Engineer: The site on this CCA-adding enzyme C-terminal domain-containing protein from Chloroflexota mixes greasy helical surface with charges of both signs. How does an 88-residue minibinder cover the one while accommodating the other?

The target: MKRLNPPAKLTRVVKDTARLKLHLPLLNNPSLKPSEIYYFLQEYAPLAIKANIIAEDEPMIRQHLELFFSKLRYVKPCLNGEELQRLGIPAGTKLGEILEILHKARLDGEVTTKDDEEKLAQRLKP

The starting binder: SNRRRKERVYDIVKRVFERAGRRTGGGRDRYARKLKKLEKLVEDEDVDSEDFRLLAVAVVVVIAALGDISIEEALEFLEEFEEEIEED

Analyst: Mainly through its second and third helices. Every structure and binding effect here is a computer prediction, not a measurement.

Engineer: Could I85A cost the binder some of its grip?

Analyst: No, the predicted grip tightens, and this becomes the reference. Neither isoleucine nor alanine at this spot in the binder's fourth helix keeps steady contact with the target, so the contacts don't explain the gain.

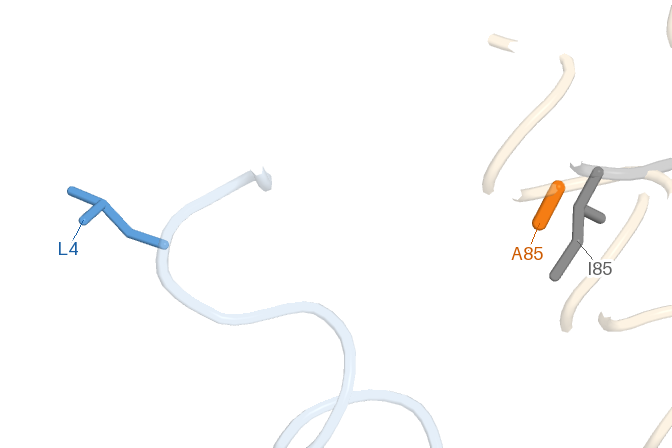
I85A near target Leu4, with the old side chain gray, the new one orange and target residues blue. Here and below, any dashes link polar atoms that lie close in one sampled model; the text follows the consensus of the predictions, so the two can differ.

Engineer: How does L55G compare with the reference?

Analyst: It probably underperforms badly. Leu55, in the binder's third helix, rests against target Lys50, Ala51 and Ile54; with glycine, no reliable pose emerges. Losing the side chain likely leaves a cavity and loosens the helix.

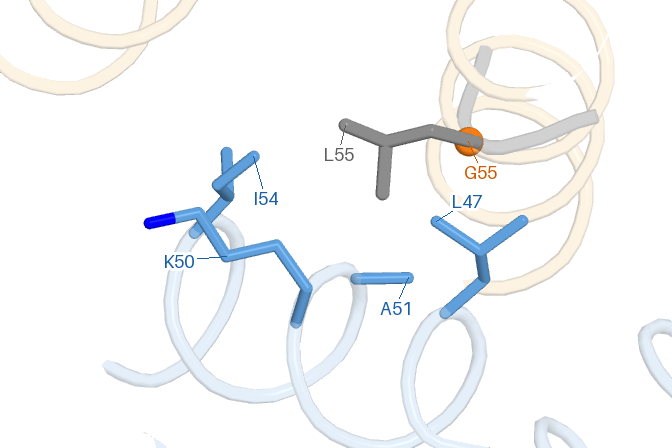
L55G overlaid on the earlier pose, with target Leu47, Lys50, Ala51 and Ile54.

Engineer: Do L38K and V57L together improve binding?

Analyst: No, a large predicted regression, with no dependable pose. Binder Leu38, in the second helix, covered target Ile54, and binder Val57 met target Leu10. A charge on a greasy patch could be responsible, as could crowding from leucine.

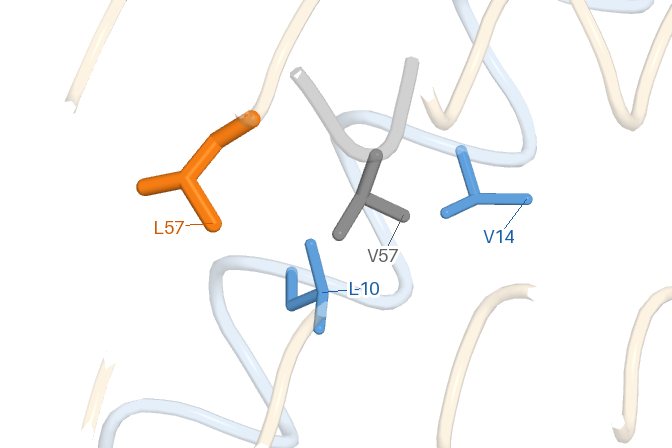
V57L with target Leu10 and Val14.

Engineer: Is D51E predicted to improve on the reference?

Analyst: Yes, and it is carried forward. In the binder's third helix, Asp51 touched target Leu47 and formed a salt bridge with target Lys9. Glutamate keeps only the Leu47 contact, so the gain has no evident structural explanation.

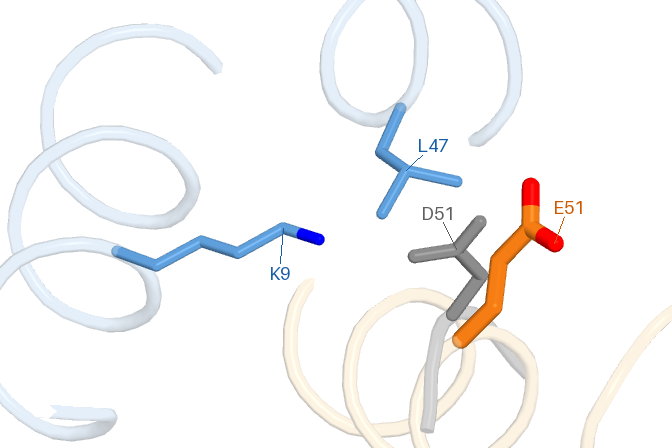
D51E with target Lys9 and Leu47.

Engineer: Quick check on R30M: gain, loss or wash?

Analyst: A heavy predicted loss. Arg30, in the binder's second helix, paired with target Asp57, whereas neutral methionine finds no lasting partner. Binder Arg33 takes over the bridge but comes near target Arg62, which may make it a poor substitute.

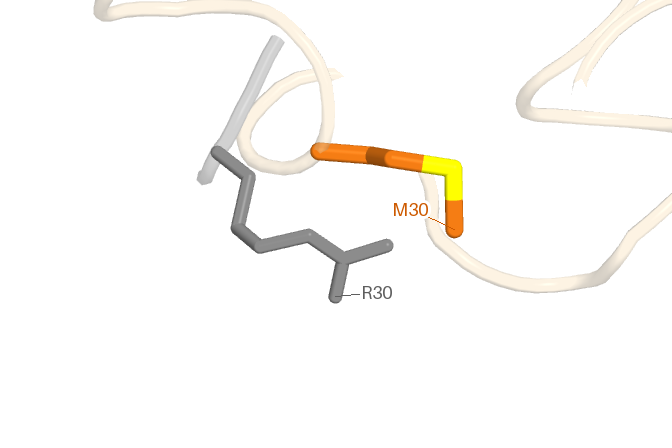
R30M, with the old binder overlaid on the new pose and no target residue close enough to draw.

Engineer: Suppose E50I, E51S and L55N were present. Would this be a poorer binder?

Analyst: Yes, far poorer in the model, and differently posed. Binder position 50 has no stable contact either way, Ser51 loses target Leu47, and Asn55 only grazes target Lys50 and Ile54. Polar asparagine plausibly replaces leucine badly, but three edits share the blame.

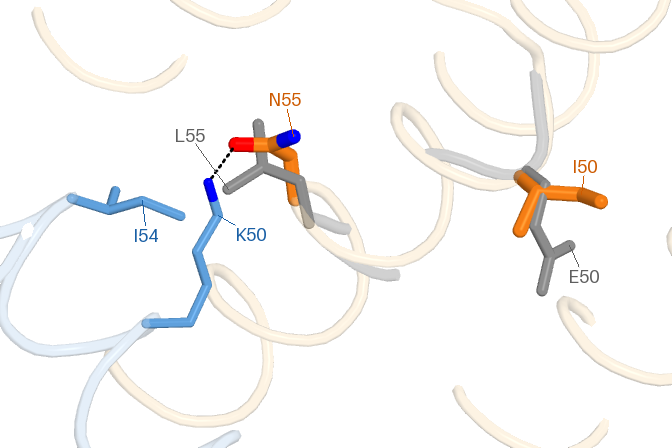
L55N and E50I with target Lys50 and Ile54, the old binder overlaid on the new pose.

Engineer: Could V62P weaken the grip?

Analyst: Yes, the predicted grip loosens drastically, and the pose becomes uncertain. Binder Val62 sat against target Lys21, Ala51 and Ala55. Proline lacks the backbone hydrogen a helix needs, so it probably distorts the third helix.

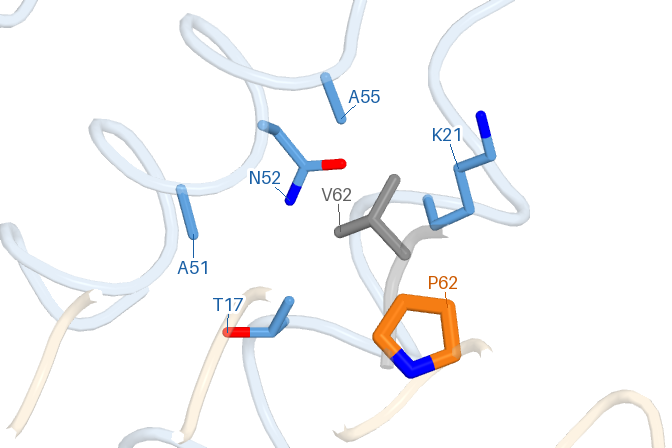
V62P with target Thr17, Lys21, Ala51, Asn52 and Ala55.

Engineer: Evaluate E51Q against the reference.

Analyst: It probably falls far short. Glutamine loses target Leu47, although binder Arg33 and Lys34 gain hydrogen bonds to the target backbone and Arg33 nears target Arg62. Glutamine is about glutamate's size, which suggests the negative charge matters even without a steady salt bridge.

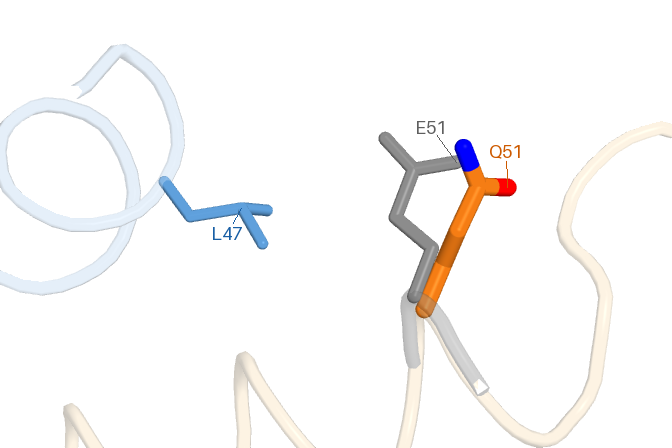
E51Q with target Leu47.

Engineer: Does combining N2D, K37E and V62L improve binding?

Analyst: Yes, a predicted improvement, and all three join the reference. Binder Lys37 faced the like charge of target Arg62; glutamate forms a salt bridge there. Binder Leu62 keeps valine's partners and adds target Thr17 and Asn52, while position 2 stays off the interface. Binder Val61 and Leu66 lose contacts, and Lys34 bonds to target Ile54's backbone while nearing Arg62. Charge pairing and fuller packing are both plausible causes, though neither is isolated.

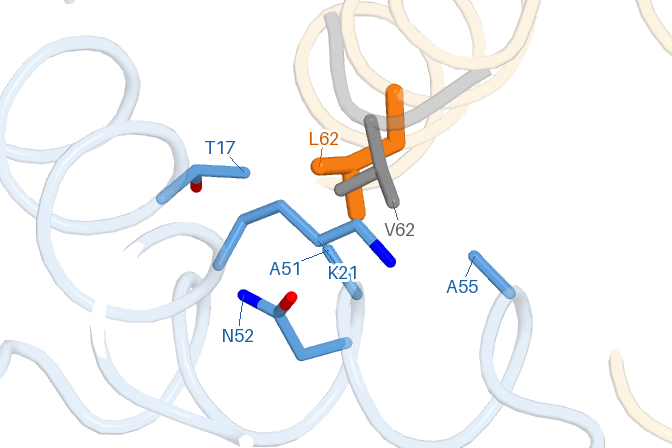
V62L with target Thr17, Lys21, Ala51, Asn52 and Ala55.

Engineer: Is E37Y with A85M expected to beat the reference?

Analyst: No, a big step backward in the prediction. Binder Tyr37 lies against target Lys50, Ile53 and Ile54 but gives up the Arg62 bridge. Binder Met85 lacks the backbone hydrogen bond to target Arg3 that Ala85 makes in the reference. The added packing apparently cannot cover these losses.

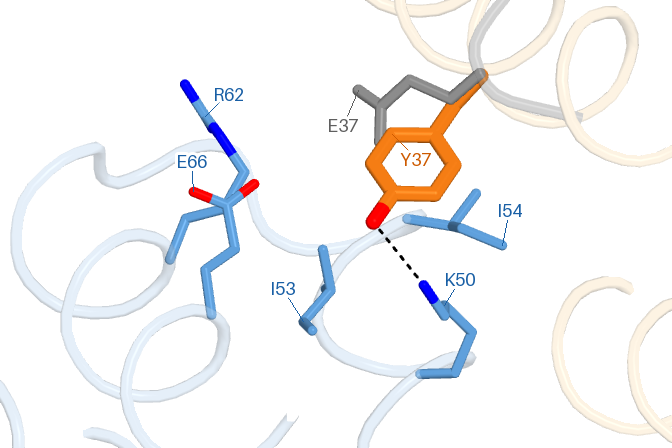
E37Y with target Lys50, Ile53, Ile54, Arg62 and Glu66.

Engineer: K34F plus V57I: gain, loss or wash?

Analyst: A large computed loss. Phenylalanine stays against target Ile54 and Ala55, but cannot reproduce binder Lys34's hydrogen bonds to their backbone or its bridge to target Asp57. Binder Glu37 loses its bridge too. Binder Ile57 meets target Leu10 as valine did, so I suspect the lysine's removal.

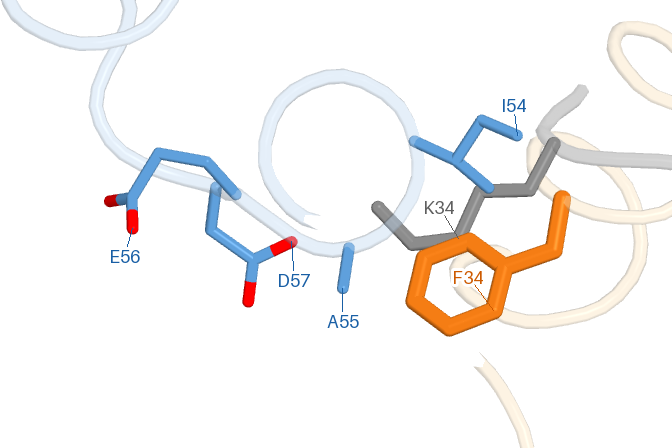
K34F with target Ile54, Ala55, Glu56 and Asp57.

Engineer: Suppose V59F were present. Would binding suffer?

Analyst: Yes, severely, by prediction. Binder Val59 fits against target Ala51 and Ile54. Phenylalanine also reaches target Ala55, but binder Leu38 and Leu55 both lose Ile54. The ring seems too bulky, displacing its neighbours.

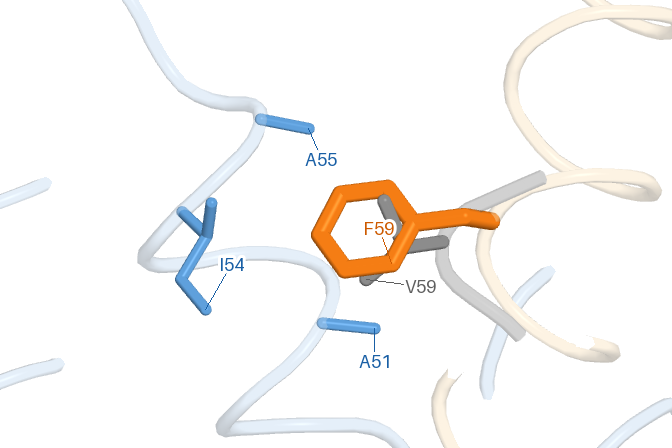
V59F with target Ala51, Ile54 and Ala55.

Engineer: Could R5H, L41M and E50A cost some grip?

Analyst: Yes, the modelled grip loosens. In the binder's first helix, His5 replaces a like-charge encounter with target Arg3 by a hydrogen bond, and Met41 keeps leucine's contact with target Lys50. But binder Ala50 drops glutamate's hydrogen bond to target Asn5, and binder Val57 leaves target Leu10. Those losses may outweigh the gains.

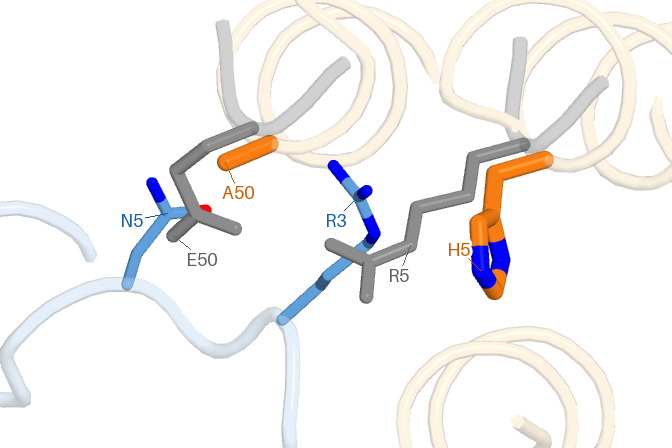
E50A and R5H with target Arg3 and Asn5.

Engineer: How does E37K with E50D measure up?

Analyst: It probably underperforms the reference. Binder Lys37 again confronts target Arg62, and the shorter Asp50 loses target Asn5, merely brushing target Lys2. This fits a preference for an acid at 37, though either edit could contribute.

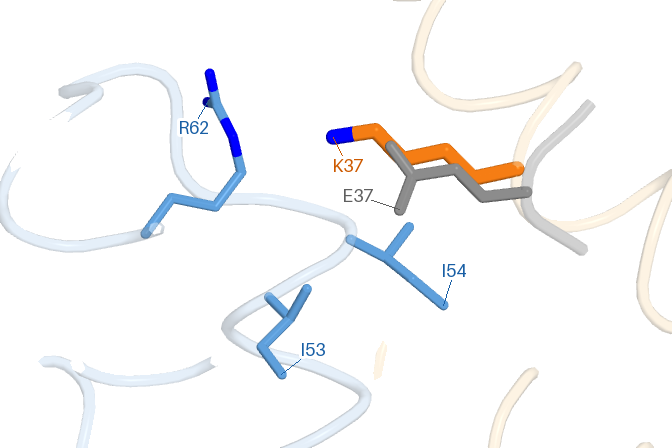
E37K with target Ile53, Ile54 and Arg62.

Engineer: Does R5Q with R53Q improve binding?

Analyst: No, a steep predicted regression. Binder Gln5 escapes the repulsion from target Arg3, and position 53 trades a faint touch on target Asn5 for one on Leu4. Those changes hardly explain it, but farther away binder Glu37 loses its bridge and Lys34 a backbone bond, hinting at a shifted fit.

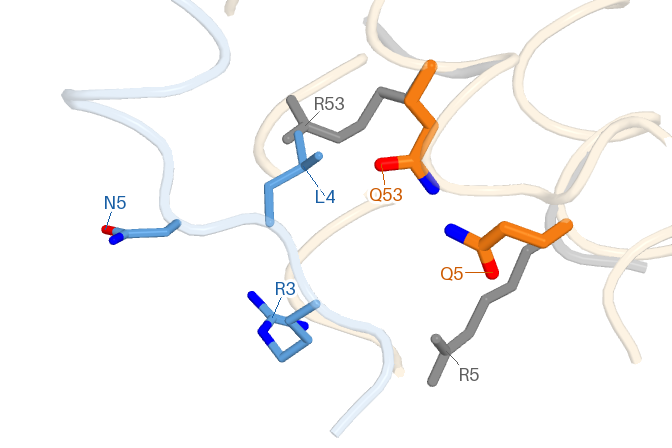
R5Q and R53Q with target Arg3, Leu4 and Asn5.

Engineer: Is L41W with E51D predicted to be an improvement?

Analyst: Yes, and both enter the reference. Trp41, in the binder's second helix, keeps target Lys50 and extends to target Phe69. Binder Asp51 retains target Leu47 and restores the Lys9 bridge, while Glu37 nears the like charge of target Glu66. Since glutamate earlier beat aspartate at 51, tryptophan's broad ring is the likelier contributor, though it is not tested alone.

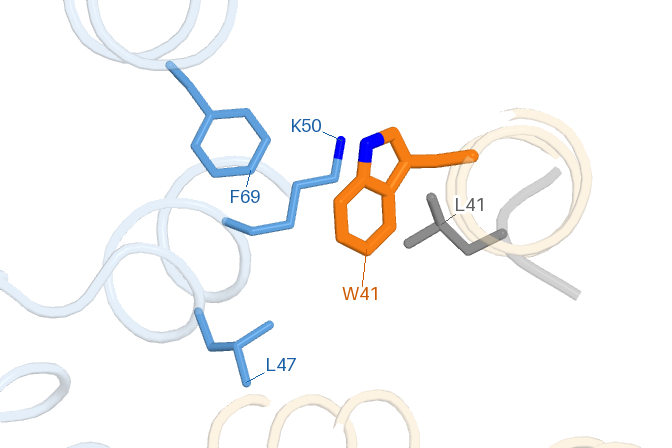
L41W with target Leu47, Lys50 and Phe69.

Engineer: E50Y, I69V and L75R: gain, loss or wash?

Analyst: A predicted wash, so the reference stays. Binder Glu50 now only skims target Arg3, and tyrosine only skims target Lys9. Binder positions 69, in a loop, and 75, in the fourth helix, stay clear of the target.

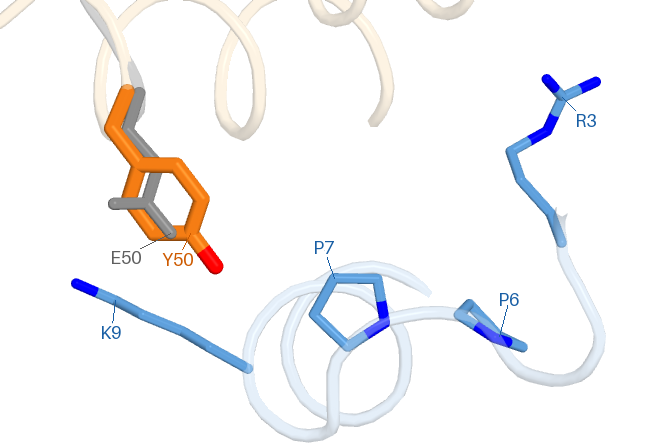
E50Y with target Arg3, Pro6, Pro7 and Lys9.

Engineer: Suppose K40R, E50Y and I69V were present. Would the binder be poorer?

Analyst: Yes, poorer in the model. Binder Tyr50 now nestles against target Arg3, Pro6 and Lys9, hydrogen bonding to Pro6's backbone, but binder Val57 loses target Leu10. Binder positions 40 and 69 make no steady contact. The contacts don't settle why this fares worse than the previous round.

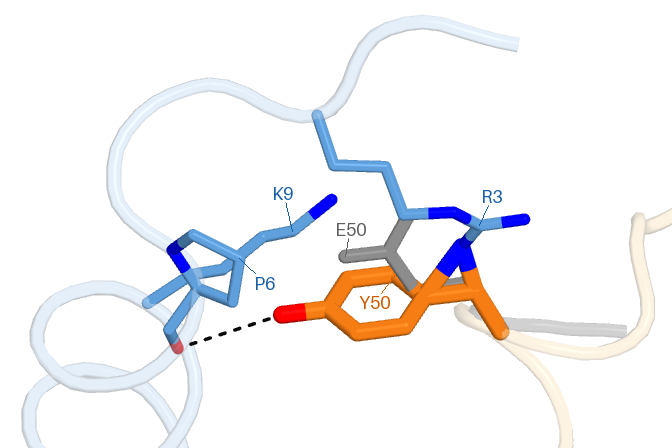
E50Y with target Arg3, Pro6 and Lys9.

Engineer: Which design is best overall?

Analyst: The one from round 16, with a confident modelled interface and far better predicted binding than the start. It carries N2D, K37E, L41W, V62L and I85A, with position 51 back at aspartate.

Its sequence: SDRRRKERVYDIVKRVFERAGRRTGGGRDRYARKLKELEKWVEDEDVDSEDFRLLAVAVVVLIAALGDISIEEALEFLEEFEEEAEED

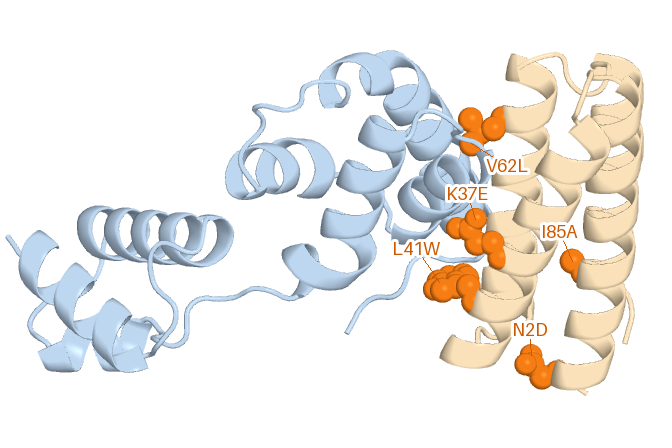
The final complex, with the target pale blue, the binder pale orange and side chains changed from the start as orange spheres.

Engineer: So what does this target want?

Analyst: The predictions favor a snug hydrophobic centre bordered by matched charges. In the binder's third helix, that means leucines at 54, 55 and 62, valines at 57 and 59, and alanine at 58, covering the target surface around Leu10, Thr17, Leu47, Ala51 and Ile54. Binder Phe17 and Leu38 also cover Ile54, and the best design extends toward target Phe69 with Trp41.

At the border, they favor binder Arg30 and Lys34 facing target Asp57, Glu37 facing target Arg62, and an acid at binder position 51, near target Leu47 and Lys9.

They disfavor glycine at binder position 55, proline at 62, a bulky ring at 59, and neutral replacements for Arg30 or the acid at 51. Less certainly, because those edits come in combinations, they disfavor lysine at 37 or 38 and aromatic rings at 34 or 37. Extra contacts are no guarantee of better predicted binding when existing packing or charge pairs are given up.